The binding site on this flavodoxin-like domain-containing protein from Secundilactobacillus posed a problem of mixed chemistry. Aromatic and methionine side chains lay among small hydroxyl-bearing residues and loop backbone, so a binder had to cover nonpolar surface while finding partners for the polar groups it buried.

Target sequence: MTAKNLIAFYSWSGNTEALATAISHLTDSDVYEIKVPADTFSDDMYATSDIAKQQLANNQLPSLSGQVPDVSQYEHVFVGGPTWSGAPSTPVLRFLNAIKDSPVTLIPFYTHAGTAGGYEQAFAKAAAQSHVLKGFGTSGYGVGHAESQVKAWLNRIGID

Starting design, a 67-residue minibinder: MREAEYRRFFQKNLGDDPAPAMTPEEFARSLARQVAALERTAPPEEHELIRALARAQFAYFLYRQSR

Here is the predicted structure of the unmutated complex.
Amino acid sequence: MTAKNLIAFYSWSGNTEALATAISHLTDSDVYEIKVPADTFSDDMYATSDIAKQQLANNQLPSLSGQVPDVSQYEHVFVGGPTWSGAPSTPVLRFLNAIKDSPVTLIPFYTHAGTAGGYEQAFAKAAAQSHVLKGFGTSGYGVGHAESQVKAWLNRIGID
Amino acid sequence: MREAEYRRFFQKNLGDDPAPAMTPEEFARSLARQVAALERTAPPEEHELIRALARAQFAYFLYRQSR
């Protein structure tokens, strides 16, 4: 017997993981960490950004480590990651591509440096045929204090 | 060294290069919030260091925007 929801997330710095944990405490969800091979990105933020830009320019999304779960059994799939260049991170894009043939209701969540730009529009484009609900974003600084905002957001989109 | 700790804090809270996605005004507000967060627990004698590191982050942001 699986939970109602899945929380899938990629976290580079730990901020998105903290947000995923807050959501998991407030919902009936299984948790799946989207992982990439250890040498895919740098521990330096700017080098990581440059690597991601090269991945996009070369149309070469990173490989995912491990097996992507069958998402078709879940009522909702939360998909989270850092905001990279105003858009979903390249590991999140790879995950969305891997599930594109199993349309489900997706709910984006994301962390950012102070603004997310057009994250939800870019996410919806990458989500292809899946239905996308209103997401939730917060800053890396704000994530430690976001629990009440997350609860309010979940109520607004009808998740208990 | 506390300086390295403060540099790591800025990198991790930013989590990405802010230059493509943020205006200078947006980034300045984000930095102000991050400085305030550090200063809540940092000794007062280290506040000038924290602010100097934030100014360096802003200068580098402008450099990256110009690329």

All structures and changes in binding described here were computed from predicted interfaces, and none was measured.

In the starting model, the binder's first helix met target Ser13, Asn15, Met45 and Trp84, among others. The following loop and second helix reached target Ala113 to Thr115 and Tyr141, and the third helix lay against target Tyr46. Each design was made from, and compared with, the best sequence so far, called the parent sequence. Edits always refer to binder residues.

## Design 1: Met22→Phe

Met22→Phe, in the binder's loop, weakened the modelled interaction. Methionine had rested on target Ala113, Gly114 and Thr115, whereas phenylalanine missed Gly114. Binder Gly15 and Asp16 also left target Trp84, although Asp16 found new hydrogen bonds. A rigid ring may have followed this stretch of target loop less well than a flexible chain.

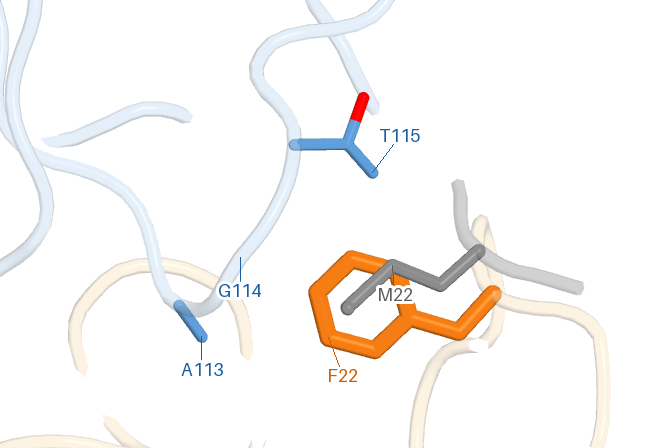
Met22→Phe beside target Ala113, Gly114 and Thr115, with the old side chain in gray, the new one in orange and target residues in blue. Each close-up shows one of several predicted models, with close polar atoms joined by dashes; the discussion ignores those that don't recur across predictions.

## Design 2: Leu14→Glu

The first-helix edit Leu14→Glu was predicted to be severely damaging. Leucine had packed against target Met45 and Ala113, and with glutamate the binder could not be placed reliably. Burying a carboxylate between nonpolar side chains would probably cost hydration without supplying a partner for the charge.

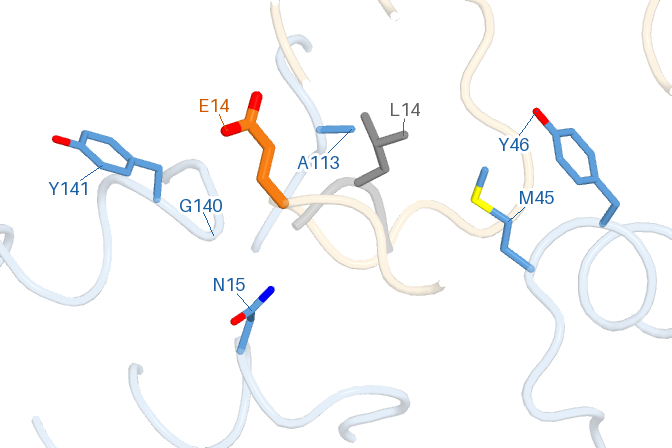
Leu14→Glu with target Met45, Tyr46 and Ala113.

## Design 3: Ala21→Ser

Ala21→Ser was predicted to be harmless, ranking about level with the parent sequence, which was retained. This loop alanine only grazed target Gly86 and Thr115, and serine grazed Thr115 alone. The added hydroxyl apparently found little to do at the interface's edge.

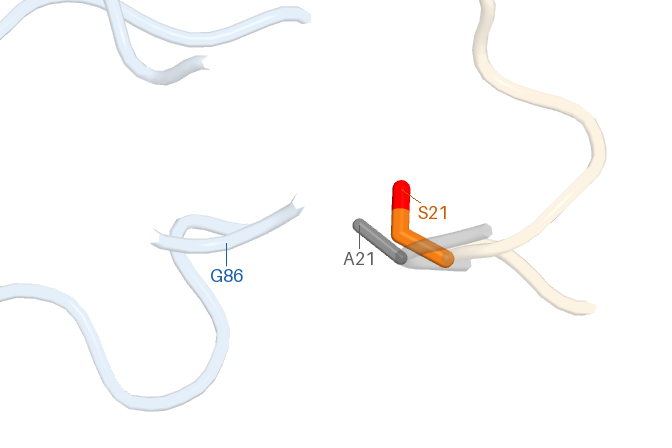
Ala21→Ser near target Gly86.

## Design 4: Asp16→Tyr + Ser30→Phe

Asp16→Tyr + Ser30→Phe ranked far worse. In the first helix, Asp16 had hydrogen-bonded to target Ser49 and the Ser85 backbone while touching Trp84. In the second, Ser30 had bonded to the backbone of target Ala113. The variant had no dependable binding geometry. Either ring could have crowded a site suited to a small polar group, but their effects were not separable.

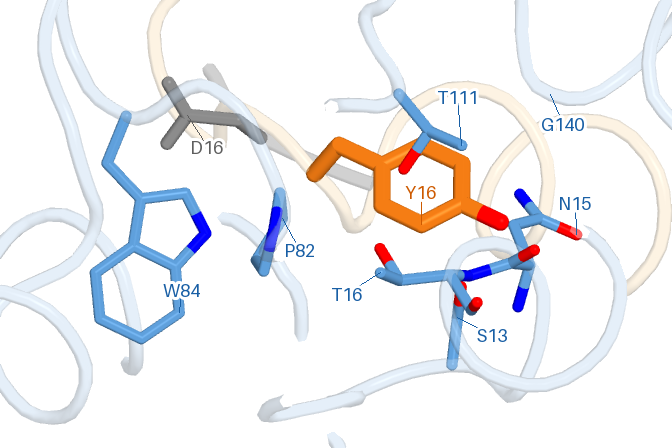
Asp16→Tyr, with the variant laid onto the earlier design's pose, among target Ser13, Asn15, Trp84 and Thr111.

## Design 5: Gln11→Ala + Arg33→Lys

With Gln11→Ala + Arg33→Lys, the modelled interaction became weaker. Gln11, in the first helix, had hydrogen-bonded to target Asp44 and the Met45 backbone, whereas alanine merely brushed Trp12 and Met45. Lys33, in the second helix, kept arginine's packing on target Tyr141. Losing the glutamine amide was a plausible cause, though it was not isolated and binder Asp16 also changed partners.

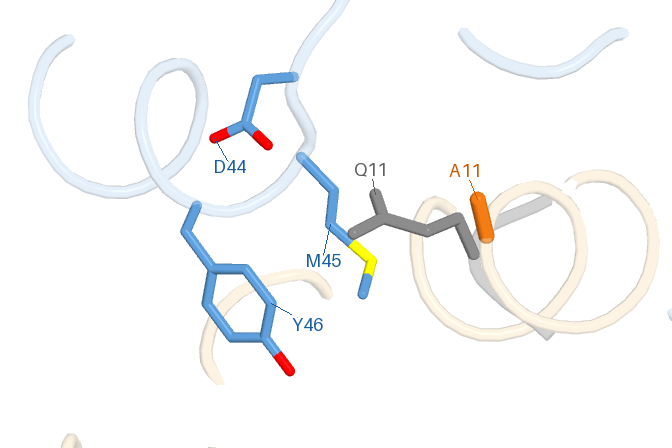
Gln11→Ala beside target Asp44, Met45 and Tyr46.

## Design 6: Gln11→Glu + Leu14→Tyr

The pair Gln11→Glu + Leu14→Tyr was predicted to be very harmful, and its bound arrangement was uncertain. Glutamate replaced a hydrogen-bond donor to target Asp44 with a like charge, while tyrosine brought a larger, polar-tipped ring to leucine's place on target Met45 and Ala113. Repulsion, crowding or both may have contributed.

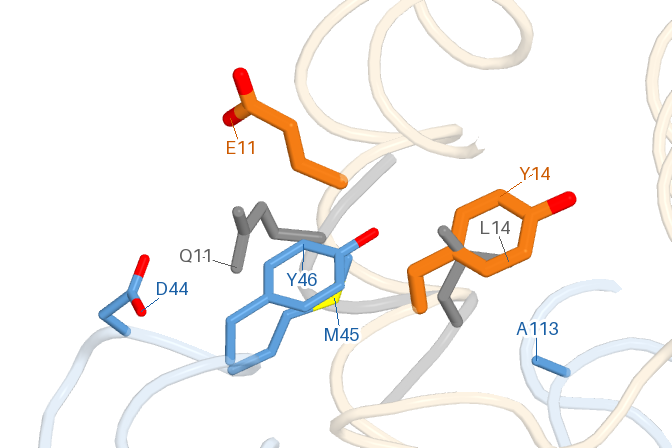
Gln11→Glu + Leu14→Tyr with target Asp44, Met45, Tyr46 and Ala113.

## Design 7: Leu14→Val

Leu14→Val ranked worse than the parent sequence, with no trustworthy model of the complex. Nonpolar character alone thus seemed insufficient at this position. Valine, being shorter and branched near the backbone, may have failed to span target Met45 and Ala113, and it also suits helices less well.

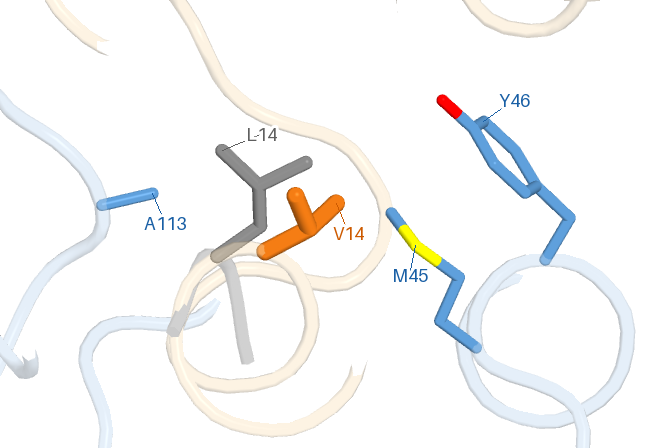
Leu14→Val beside target Met45, Tyr46 and Ala113.

## Design 8: Leu14→Ala + Arg40→Ser

Leu14→Ala + Arg40→Ser greatly weakened the modelled interaction and left the binder's placement unresolved. Arg40, in the second helix, had made only glancing contact with target Tyr141. Removing leucine's packing on target Met45 and Ala113 was the likelier cause, given the other results at that position, but Arg40→Ser was never examined alone.

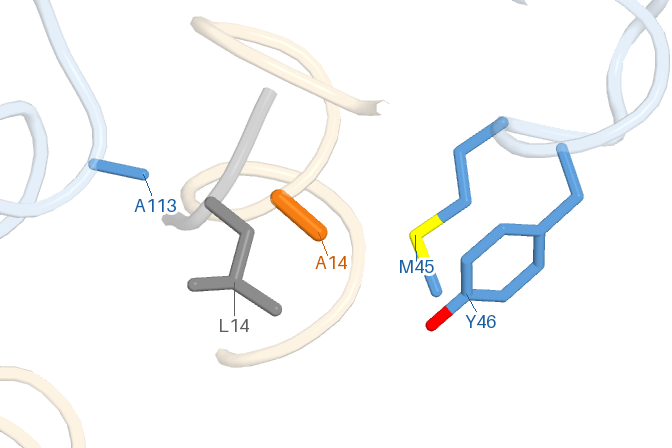
Leu14→Ala near target Met45, Tyr46 and Ala113.

## Design 9: Asn13→Tyr

Asn13→Tyr, in the first helix, was predicted to be damaging. Asparagine had fitted against target Gly140 and Tyr141, and the variant yielded no reliable complex. Because glycine lets a neighbor approach the backbone closely, there may have been too little room for a ring.

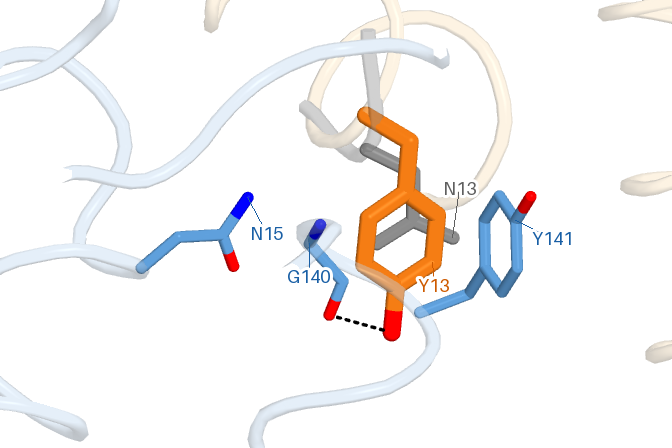
Asn13→Tyr with target Asn15, Gly140 and Tyr141.

## Design 10: Asn13→His + Ser30→Ala

A worse ranking followed Asn13→His + Ser30→Ala. Histidine hydrogen-bonded to target Asn15 but gave up asparagine's packing on Gly140 and Tyr141. Alanine, lacking a hydroxyl, lost the bond to the target Ala113 backbone. The binder shifted, and its Gly15 and Asp16 parted from target Trp84. The new bond apparently did not offset these losses, which could not be assigned to one edit.

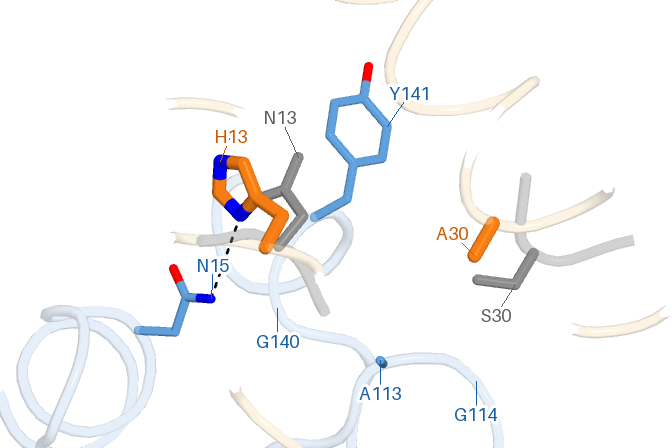
Asn13→His + Ser30→Ala among target Asn15, Ala113, Gly140 and Tyr141.

## Design 11: Pro18→Leu + Arg33→Glu

Pro18→Leu + Arg33→Glu made the modelled interaction much stronger, and this design became the parent sequence. The loop proline had scarcely reached target Met45 and Tyr46. Leucine packed against target Met45, Thr48, Ser49 and Trp84, and its backbone hydrogen-bonded to those of Thr83 and Ser85. Glu33 preserved the packing on target Tyr141 and added a hydrogen bond to it.

Nearby, binder Asp16 moved from target Trp84 toward Ser13, Asn15 and Pro82, while binder Lys12 lost its backbone bonds to the target. Leucine offered nonpolar reach and a backbone NH that proline lacks, and glutamate an acceptor suited to a tyrosine hydroxyl. Either or both could have produced the gain.

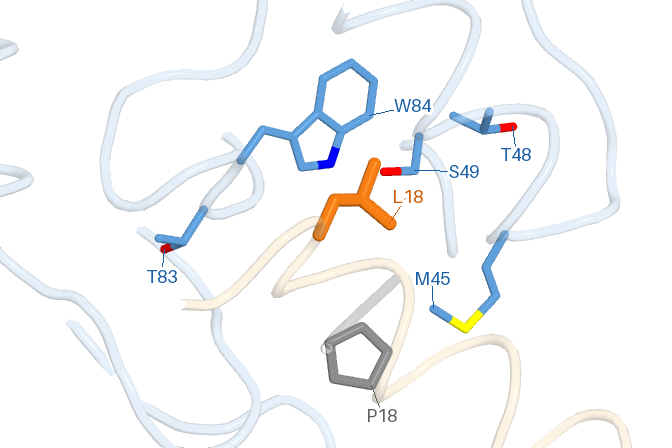
Pro18→Leu, with the old binder laid onto the new pose, beside target Met45, Thr48, Ser49 and Trp84.

## Design 12: Phe9→Ala + Gln34→Arg

Against the new parent sequence, Phe9→Ala + Gln34→Arg was predicted to be highly damaging. Phe9 in the first helix and Gln34 in the second had both leaned on target Tyr141, and the variant could not be positioned with confidence. Removing an aromatic partner and introducing a long cation may each have disturbed the enclosure of that ring.

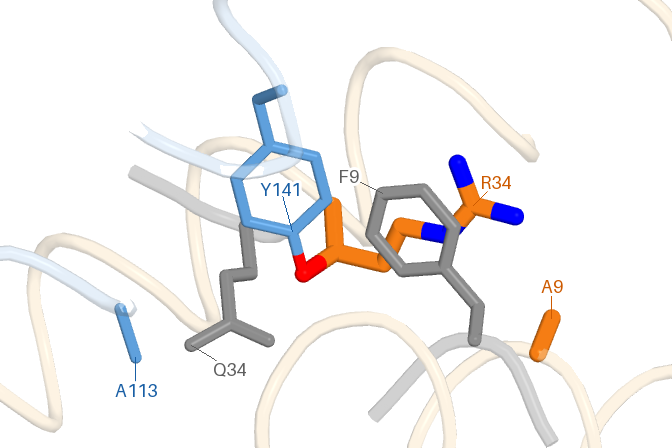
Phe9→Ala + Gln34→Arg with target Ala113 and Tyr141.

## Design 13: Gly15→Ile

Gly15→Ile ranked worse. Isoleucine kept this first-helix position's backbone hydrogen bond to target Trp84 and added packing on Trp12, Met45 and Thr48. However, binder Leu18 lost contact with target Met45, and binder Asp16 lost its bond to target Ser13. The extra bulk may have displaced useful neighbors, although gains elsewhere made the contacts an incomplete explanation.

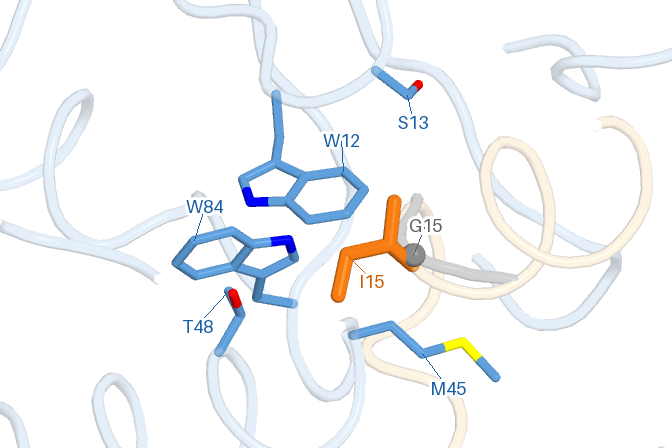
Gly15→Ile among target Trp12, Met45, Thr48 and Trp84.

## Design 14: Asp16→Ile

The modelled interaction weakened sharply with Asp16→Ile. In the parent sequence, aspartate hydrogen-bonded to target Ser13, Asn15 and Thr111, packed against Pro82, Thr111 and His112, and paired its backbone with that of Thr83. Isoleucine lay instead on target Thr48 and Trp84. A pocket lined with hydroxyl and amide donors probably required a compact acceptor, which a hydrocarbon could not supply.

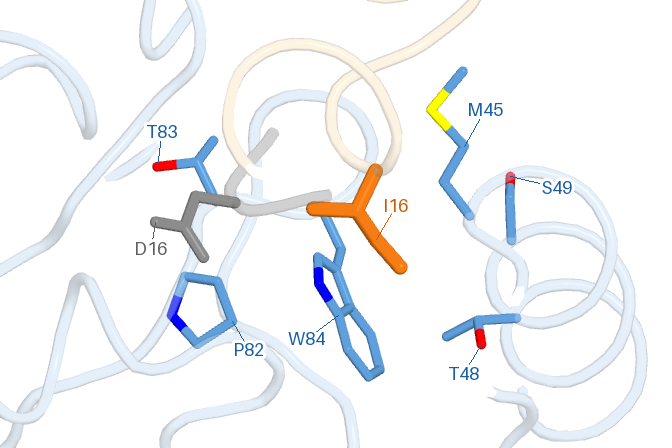
Asp16→Ile, with the old binder laid onto the new pose, near target Thr48, Pro82, Thr83 and Trp84.

## Design 15: Asp17→Gly

Asp17→Gly, at the end of the first helix, was predicted to be advantageous and was carried into the parent sequence. Aspartate had packed on target His112 and Ala113 and hydrogen-bonded to Thr115 and the backbone from Ala113 to Thr115. Glycine only skimmed target Thr83, Trp84 and Ala113.

The lost contacts did not explain the gain. Glycine may have eased the turn into the loop or avoided burying a charge beside binder Asp16. That neighbor gained packing on target Ser13 and a backbone bond to Trp84, and binder Pro20 reached target Met45, while binder Gln11 and Gly15 lost hydrogen bonds.

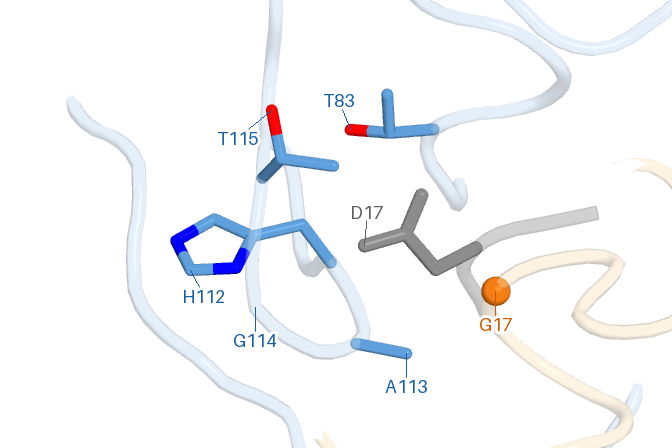
Asp17→Gly beside target Thr83, His112, Ala113 and Thr115.

## Design 16: Leu18→Met

Leu18→Met was predicted to be tolerated, with essentially no change, so leucine stayed. Methionine maintained the packing on target Ser49 and Trp84 and exchanged Thr48 for Ala52. This surface seemed to accept either nonpolar chain of similar size.

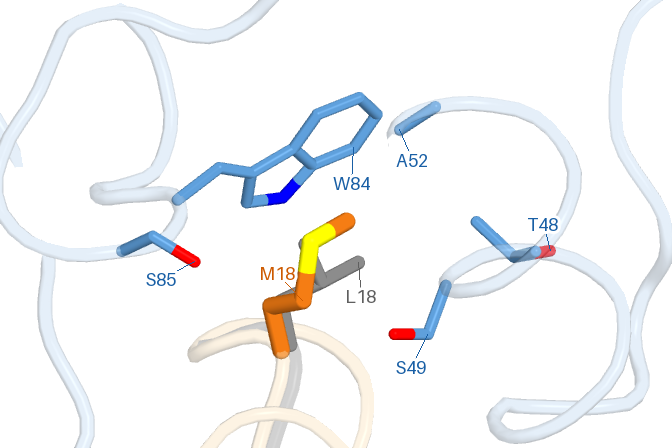
Leu18→Met with target Thr48, Ser49, Ala52 and Trp84.

## Design 17: Ala21→Gly + Gln34→Met

Ala21→Gly + Gln34→Met ranked much worse. Glycine lost alanine's faint contact with target Ser49 and Ser85, and methionine packed on target Tyr141 as glutamine had. Binder Asp16 lost its backbone bond to target Trp84, while binder Gln11 gained contacts. These modest changes did not account for so large a drop, although another glycine might have made the loop too flexible.

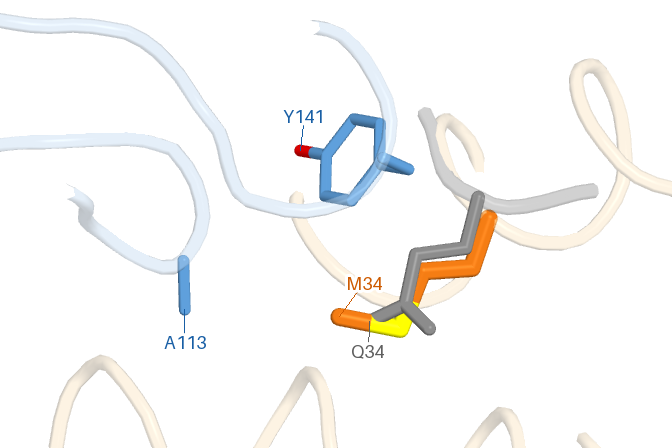
Gln34→Met near target Ala113 and Tyr141.

## Design 18: Leu18→Arg

Leu18→Arg was predicted to be harmful. Arginine still lay against target Ser49 and Trp84 and hydrogen-bonded to Ser49 and Ser85, but it lost Thr48. Binder Arg64 also gained a salt bridge to target Asp50. Since leucine and methionine ranked alike, the cost of partly burying a charge may have outweighed these polar gains.

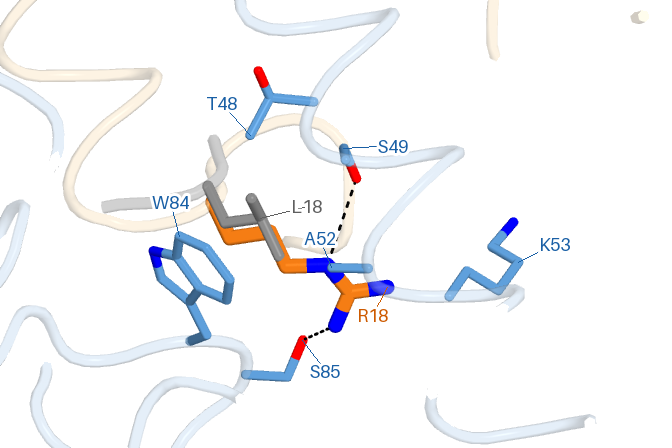
Leu18→Arg among target Thr48, Ser49, Trp84 and Ser85.

## The final sequence and the target's preferences

Design 15 was the best overall, carrying Asp17→Gly + Pro18→Leu + Arg33→Glu. It ranked far better than the start, and its interface was predicted with confidence.

Final sequence: MREAEYRRFFQKNLGDGLAPAMTPEEFARSLAEQVAALERTAPPEEHELIRALARAQFAYFLYRQSR

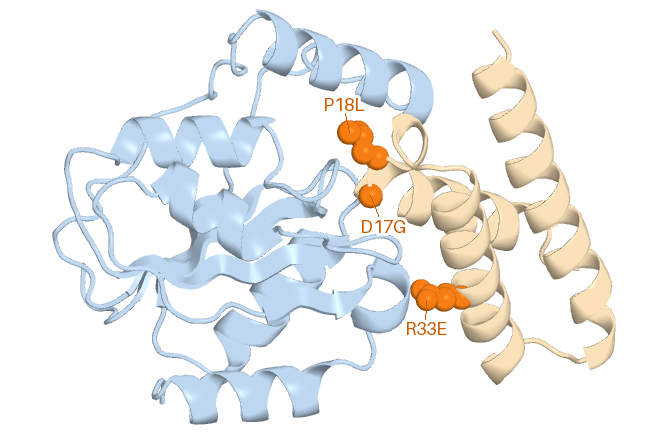
The final complex, with the target in pale blue, the binder in pale orange and side chains that differ from the start as orange spheres.

The predictions favored nonpolar anchors around a small polar one. Binder position 14 suited leucine against target Met45, and position 18 suited leucine or methionine against target Ser49 and Trp84. Position 16 suited aspartate, hydrogen-bonded to target Ser13 and Thr111, with glycine on either side. Flexible Met22 was preferred to phenylalanine beside target Ala113.

Around target Tyr141, the favored arrangement combined compact Asn13 with aromatic Phe9, hydrogen-bonding Glu33 and Gln34, while binder Ser30 bonded to the target Ala113 backbone. Evidence for all but Asn13 came only from paired edits. Binder Pro20, Tyr60 and Arg64 covered target Tyr46 but were never varied.

The predictions disfavored charged or shorter replacements at binder position 14, arginine at 18, bulk at 13 and 15, and a hydrophobic side chain at 16. They rewarded chemistry and size matched to each patch more consistently than added contacts.